# Side-chain replacements in a minibinder against a Desulfuromonas acetyltransferase

A site that mixes oily side chains with charged ones poses a chemical problem: a binder must cover the nonpolar surface without stripping water from polar groups that it cannot partner. The target here, ribosomal protein S18 alanine N-acetyltransferase from Desulfuromonas, presented such a site, with tryptophans and leucines lying among acidic and basic residues.

Target sequence: MAEVPSPSEIRPATAADLPAILAVEQSCYSQPWSEVQFRDELGTPHAHLDLLLIDGDLAGYHCWWLLCGELHVLNLATAPCFRRRGVAAALLEEALRQGAAVGMERALLEVRAGNDGAIRLYRRFGFVESGRRKGYYPDGEDALLMEKASGSRSTGRLG

Starting 77-residue minibinder: SLKERLEELEERIEEIKKEAKKRNDEKFKMKAYRLIRTYEKLKRLMASPDGNEKEIDELFFFLDLQANRLEGRYLVV

This is the structural model for those sequences.
Amino acid sequence: MAEVPSPSEIRPATAADLPAILAVEQSCYSQPWSEVQFRDELGTPHAHLDLLLIDGDLAGYHCWWLLCGELHVLNLATAPCFRRRGVAAALLEEALRQGAAVGMERALLEVRAGNDGAIRLYRRFGFVESGRRKGYYPDGEDALLMEKASGSRSTGRLG
Amino acid sequence: SLKERLEELEERIEEIKKEAKKRNDEKFKMKAYRLIRTYEKLKRLMASPDGNEKEIDELFFFLDLQANRLEGRYLVV
Repeated sequence: MAEVPSPSEIRPATAADLPAILAVEQSCYSQPWSEVQFRDELGTPHAHLDLLLIDGDLAGYHCWWLLCGELHVLNLATAPCFRRRGVAAALLEEALRQGAAVGMERALLEVRAGNDGAIRLYRRFGFVESGRRKGYYPDGEDALLMEKASGSRSTGRLG
Repeated sequence: SLKERLEELEERIEEIKKEAKKRNDEKFKMKAYRLIRTYEKLKRLMASPDGNEKEIDELFFFLDLQANRLEGRYLVV
């Protein structure tokens, strides 16, 4: 269950949402995606771009792929003024719920090795370290590779 | 043929991988590595294609689309 304050809403993005998404992206990343890059995700099969709105304001978004039984976390962002309110957790939980509903075998992501807060969040959701890429980020920081396996579902059916 | 399409895709994937290592662009790298992973799964499905024809077609379409997009970025940046 998400711990985001009410009233809140998670829904798929539309093109009308792009200005708000770009504003958050630019506040979160030194190398933000362009409008075209986000627009590409909106029109792509197996790609998802979910928004979380609090009182109608964009609090965060999650870009993820689901294909070949794998959920790929690509971009999970929280607007600075909405941090520490459960926004990322709620967005991640929703994507994992959708993946589980269609038999997802695992989820995977990269995260800055020094981002203790995000790493703790992912561990809460059952992600574990699966590898490391040295010097992955523009400033030379390593990426920690994390995966969540559906190992607790060896049968793949619950009756 | 599916094998010819796979060989052509492999060449594109190798170029995208080289570009990802060269670029200082974390989102390009992330998508490139995910594309490589998806390509490896396609190869496994093609080793036993019976019963997987729809998924194979969907993966070719997805990989081609994503490769086009990544290729367009390093040709214009």

The structures were predicted, and every binding outcome was computed from them rather than measured.

In the starting model, binder helix 2 lay across the target strands carrying W65, L74 and L108 and reached the loop around Y136. Binder helix 3 met the target around D40, H46 and L67. Each mutant carried one replacement made on the incumbent, the best design at that point, and was compared with it.

## R34I

The predicted outcome of R34I was a gain in binding to the target. In binder helix 2, the arginine had rested against target W65, L74 and L108, hydrogen-bonded to H72 and the V73 backbone, and formed a salt bridge with E110. Isoleucine gave up the polar bonds and packed against target W65, H72 and L74. Elsewhere, binder Q66 gained a hydrogen bond to target H46.

The arginine's bonds may not have repaid the cost of burying a charge beside nonpolar groups. R34I was carried forward as the incumbent.

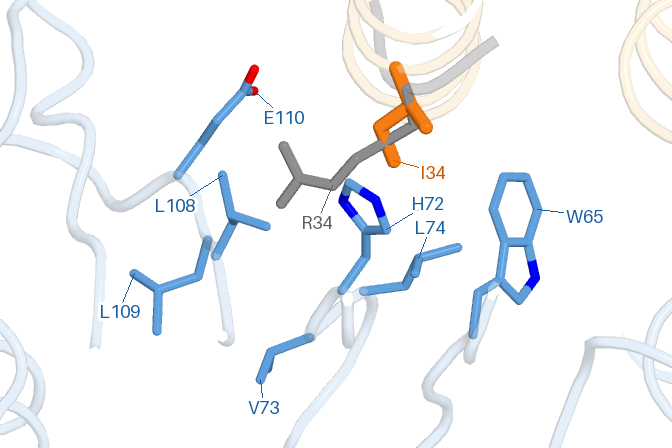
R34I near target W65, H72, L74 and E110, with the old side chain gray, the new one orange and target residues blue. These views use one predicted model apiece and draw its polar contacts as dashes; the description keeps to bonds found in a majority of the models.

## R73L

The R73L mutant's modelled engagement with the target likely remained steady. The arginine, in binder helix 3, had only grazed target Q37, whereas leucine settled against it. Nonpolar contact with a polar glutamine probably offered little, and the incumbent stayed.

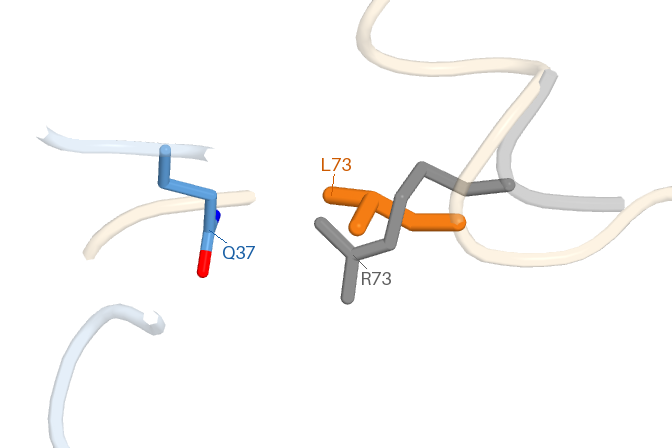
R73L beside target Q37.

## M30W

M30W was logged as a binder predicted to be looser than the incumbent. The helix 2 methionine had touched target L74, with a backbone hydrogen bond to Y136. Tryptophan spread over target L74, L108, L109 and E110 and bonded to the V73 backbone, but the bond to Y136 disappeared, as did the packing of binder Y33 against that tyrosine.

The rigid indole may have made room for itself at the expense of the target loop. Methionine was retained.

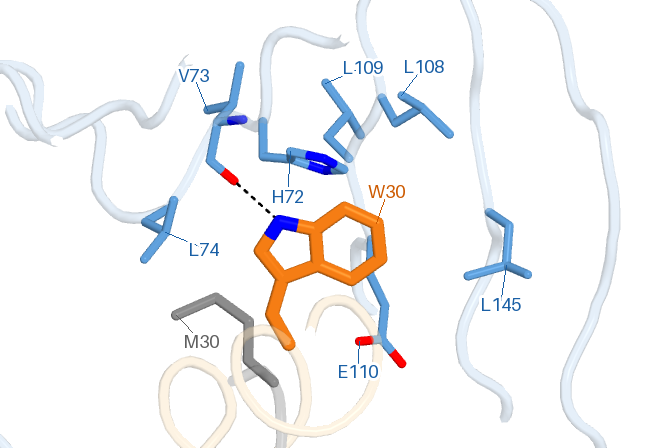
M30W among target V73, L74, L108, L109 and E110.

## K31N

The computed outcome of K31N was a loss of binding. From binder helix 2, lysine had paired its charge with target E41 and laid its carbon chain against W65 and L74. Asparagine kept only the W65 contact. Binder K27 took up a salt bridge with target E41, which suggested that the shorter side chain's reduced packing was part of the cost. The replacement was dropped.

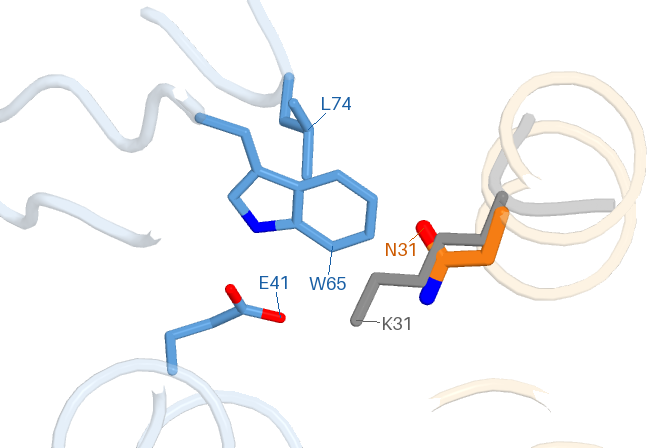
K31N with target E41, W65 and L74.

## L65K

The L65K mutant's predicted engagement likely faded sharply. The leucine, in binder helix 3, had merely brushed target T44 and H46, and lysine scarcely reached G43, so the direct contacts did not explain the loss. Binder Q66, however, lost its hold on target H46, and binder E55 left target C68, hinting at a change in how the helix sat. Leucine stayed.

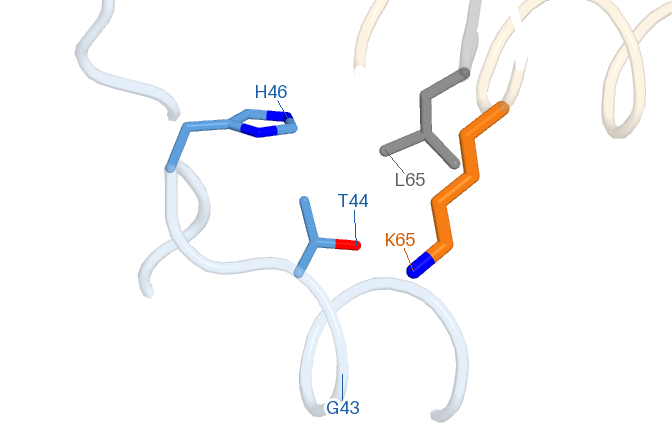
L65K near target G43, T44 and H46.

## F62Y

F62Y was logged as likely far looser than the incumbent in the prediction. The helix 3 phenylalanine had nestled among target H46, W65 and L67. Tyrosine kept H46 and L67 but lost W65, and binder Q66 no longer bonded to target H46. A hydroxyl needs both space and a polar partner, and accommodating it may have displaced the ring. The incumbent was unchanged.

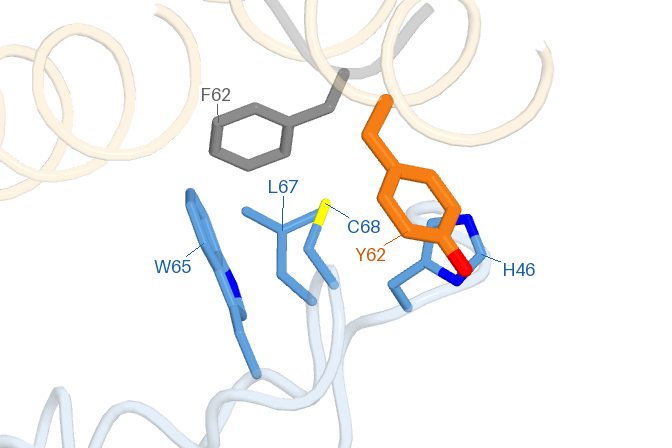
F62Y against target H46, W65 and L67.

## Q66I

The predicted outcome of Q66I was a large loss of binding. The helix 3 glutamine had hydrogen-bonded to target H46 and lain against both H46 and W65. Isoleucine touched only W65. A branched, wholly nonpolar side chain seemed poorly suited to the space beside the histidine, and it was not kept.

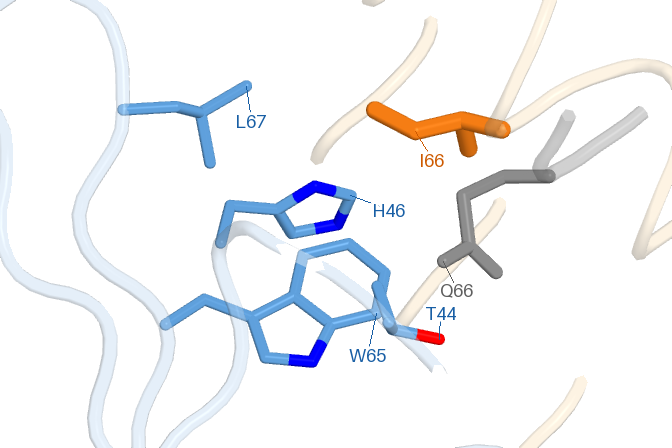
Q66I beside target H46 and W65.

## R69L

With R69L, computed engagement likely held steady. The helix 3 arginine had made a salt bridge with target D40 and a hydrogen bond to T44, while leucine simply leaned on D40. Water competes well for such polar groups, which may be why the bonds brought little net benefit. The incumbent kept its arginine.

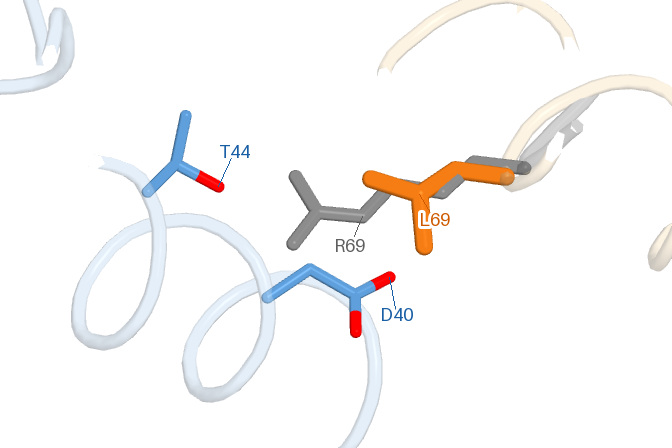
R69L with target D40 and T44.

## K31F

K31F was logged with predicted binding on par with the incumbent's. Phenylalanine surrendered this helix 2 position's salt bridge to target E41 and its contact with L74, but kept W65 and added W33. Aromatic packing plausibly made up the difference, as the small asparagine could not. Lysine remained in place.

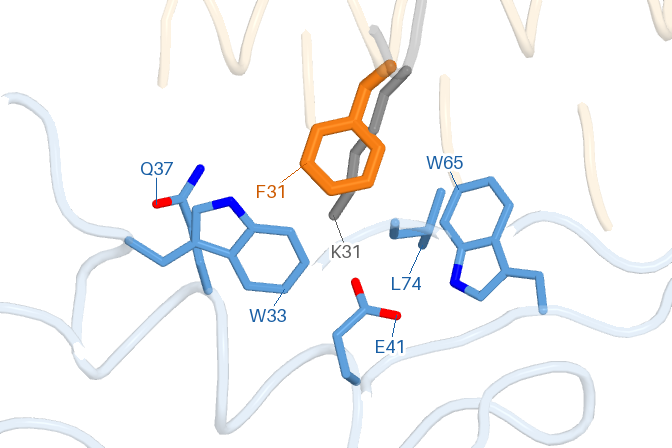
K31F among target W33, E41, W65 and L74.

## R37K

The modelled outcome of R37K was a steep loss of binding. The helix 2 arginine had formed a salt bridge with target E70 and rested on L108, despite the like charge of target R106 nearby. Lysine lost the bridge and hardly met L108. Positive charge alone was apparently insufficient, pointing to arginine's longer reach and flat guanidinium group. The mutant was set aside.

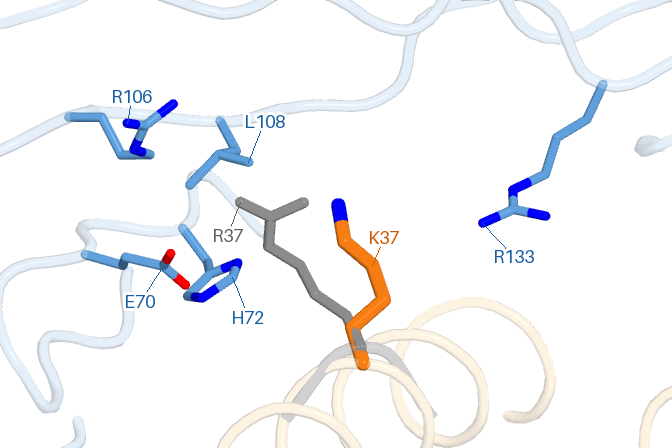
R37K near target E70, R106 and L108.

## Y33K

The Y33K mutant's engagement likely faded, according to the prediction. The helix 2 tyrosine had lain against target R133 and Y136. Lysine traded that packing for a salt bridge with target E110, while bringing its charge close to R133. Repulsion and lost packing probably outweighed the new ion pair, and tyrosine was retained.

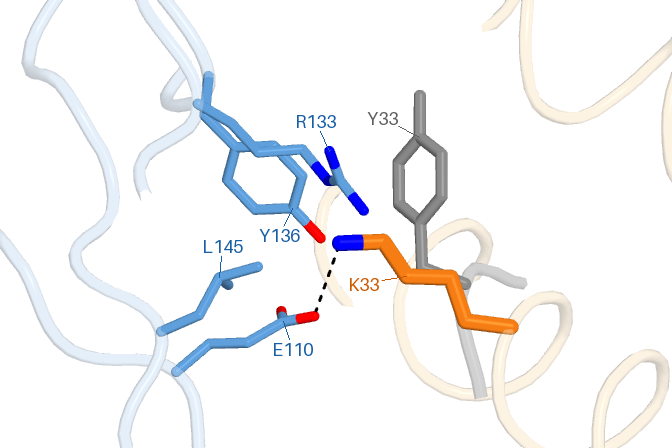
Y33K with target E110, R133 and Y136.

## I34L

I34L was logged as a binder expected to be much looser than the incumbent. At this helix 2 position, leucine still met target W65 and H72 but lost isoleucine's contact with L74. In helix 3, binder F62 and Q66 both came away from target H46.

Because the two side chains are isomers, the result suggested that the position of the branch mattered, and that hydrophobicity alone did not account for isoleucine's advantage. Isoleucine stayed.

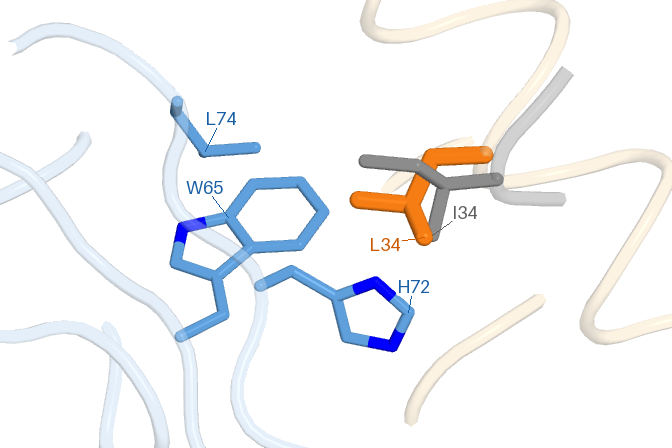
I34L against target W65, H72 and L74.

## Q66H

The predicted outcome of Q66H was no real change in binding. Histidine kept this helix 3 position's contact with target W65 but lost the hydrogen bond and packing with H46, just as isoleucine had. Losing the bond therefore could not by itself explain Q66I. Polarity, or the absence of a branch next to the backbone, may have been what glutamine and histidine usefully shared. Glutamine was kept.

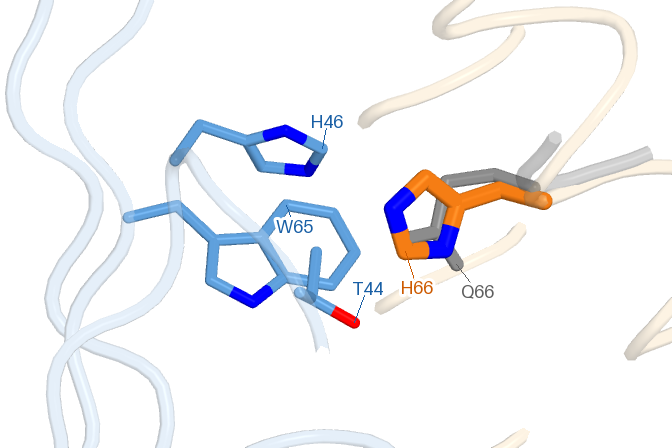
Q66H near target T44, H46 and W65.

## R69K

The R69K mutant's modelled engagement likely stayed level. Lysine preserved the packing and salt bridge between helix 3 and target D40, but not the hydrogen bond to T44. Together with R69L, this implied a tolerant position where neither polar bond was essential. The incumbent stood.

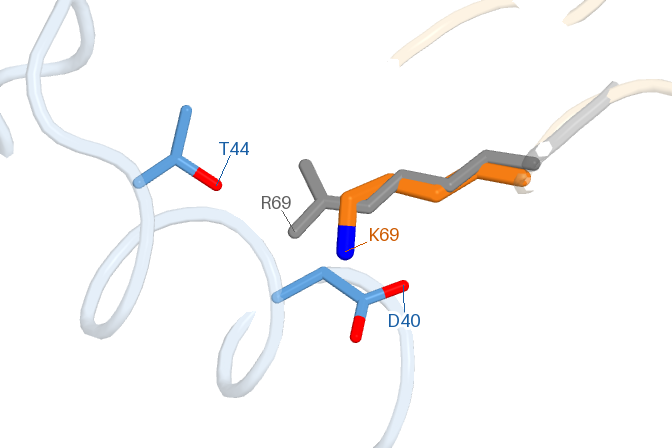
R69K beside target D40 and T44.

## R37Q

R37Q was logged as computed to bind more loosely than the incumbent. Glutamine lost the arginine's salt bridge to target E70 and only skimmed E70, H72, R106 and L108. Binder K41, a turn along helix 2, gained a bridge to target E70. That bridge, or the removal of a charge near target R106, might explain why the loss was milder than with R37K. Arginine remained.

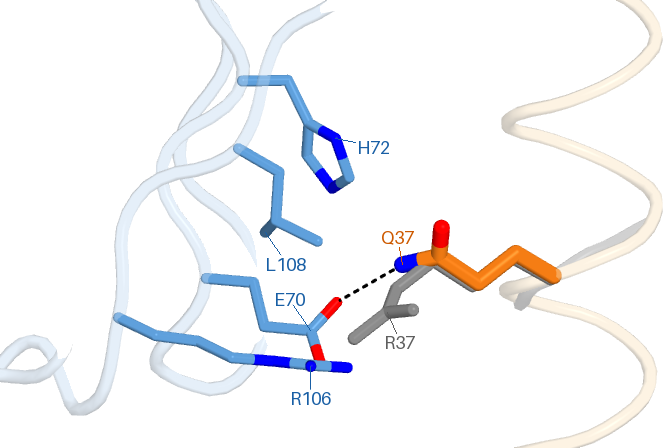
R37Q among target E70, H72, R106 and L108.

## Y33Q

The computed outcome of Y33Q was essentially unchanged binding. Glutamine maintained the helix 2 tyrosine's packing against target R133 and Y136 and added a hydrogen bond to R133. Set beside Y33K, this suggested that the ring was dispensable if a neutral side chain held those contacts. The replacement was not carried forward.

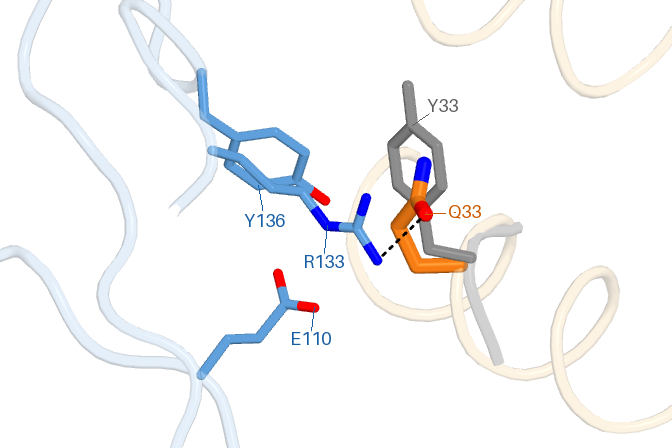
Y33Q near target E110, R133 and Y136.

## K29M

The K29M mutant's predicted engagement likely remained steady. Like the helix 2 lysine it replaced, methionine lay along target Y136, and it also showed a backbone hydrogen bond to that residue. A long, flexible chain against the ring seemed sufficient, with or without a charge. The incumbent was retained.

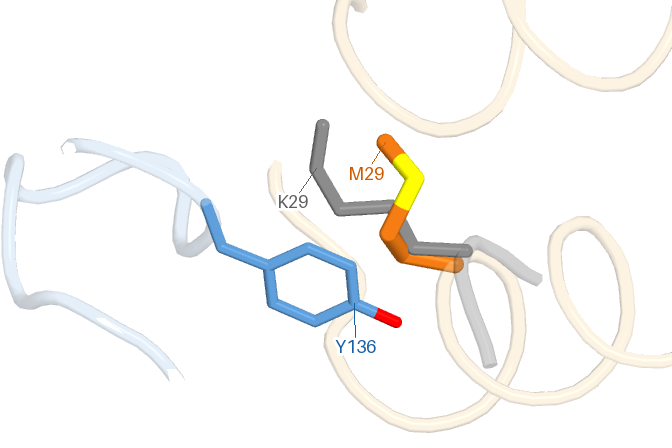
K29M against target Y136.

## F28D

F28D was logged as a binder predicted to be tighter than the incumbent. The phenylalanine, early in helix 2, had made no consistent contact with the target, whereas aspartate hydrogen-bonded to target Q37. Binder K29 also gained a hydrogen bond to the target Y136 backbone, and binder M30 reached target E110.

Exchanging a ring that lacked a target partner for a short hydrogen-bond acceptor plausibly helped, though the neighboring adjustments may have contributed. R34I+F28D became the incumbent.

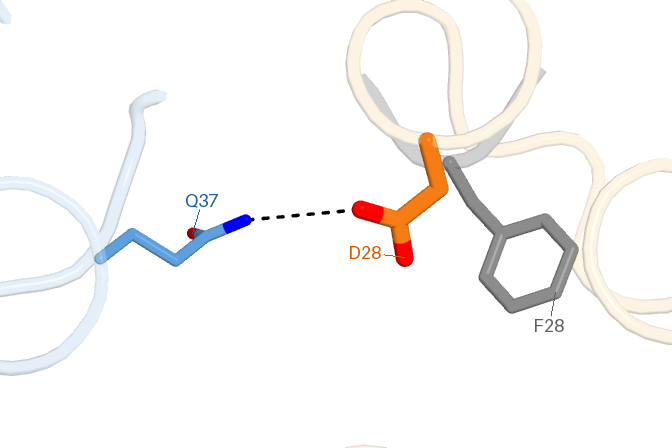
F28D beside target Q37.

## K27G

The predicted outcome of K27G was no real change in binding relative to R34I+F28D. The helix 2 lysine had formed a salt bridge with target E25 and rested on W33, while glycine made only glancing contact with target W33 and Q37. Binder D25 gained a hydrogen bond to target Q37 and binder E26 met target P138, although binder M30 left target E110. Either the lysine contributed little or the new contacts compensated. It stayed in the design.

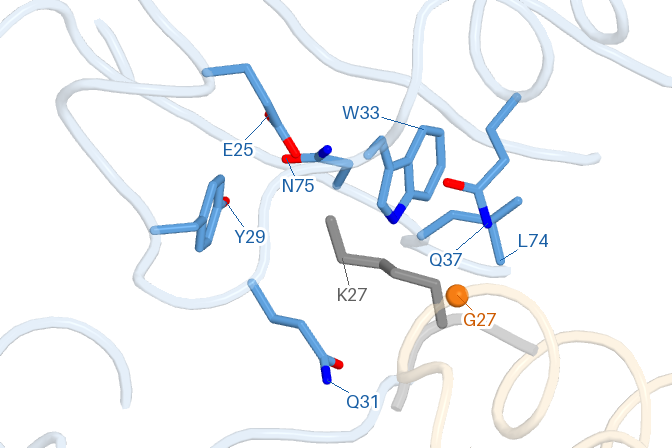
K27G with target E25, W33 and Q37.

## R34I+F28D and the target's preferences

The best design overall was R34I+F28D, which had a confidently modelled interface and was predicted to bind better than the starting design.

Final sequence: SLKERLEELEERIEEIKKEAKKRNDEKDKMKAYILIRTYEKLKRLMASPDGNEKEIDELFFFLDLQANRLEGRYLVV

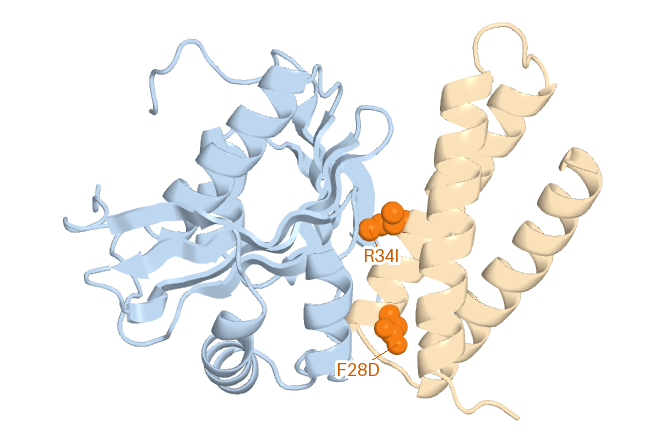
The whole final complex, with the target pale blue, the binder pale orange and the side chains from R34I+F28D as orange spheres.

The predictions favored a closely fitted nonpolar center around target W65, L67 and L74, filled by isoleucine at binder position 34 and phenylalanine at 62, with flexible methionine at 30. Binder position 31 did best with enough side chain to pack, as lysine or phenylalanine. Leucine was strongly preferred to lysine at binder position 65, despite little direct contact.

Around that center, the models favored arginine at binder position 37 facing target E70, aspartate at 28 facing target Q37, neutral tyrosine or glutamine at 33 beside target R133, and polar glutamine or histidine at 66 against target W65. Binder positions 27, 29, 69 and 73 tolerated the replacements tried.

On the binder, the predictions argued against a bulky ring at 30, a short amide at 31, lysine at 33, lysine or glutamine at 37, and isoleucine at 66. They also warned against assuming that conservative replacements were safe, since I34L, F62Y and R37K each brought a large loss in predicted binding.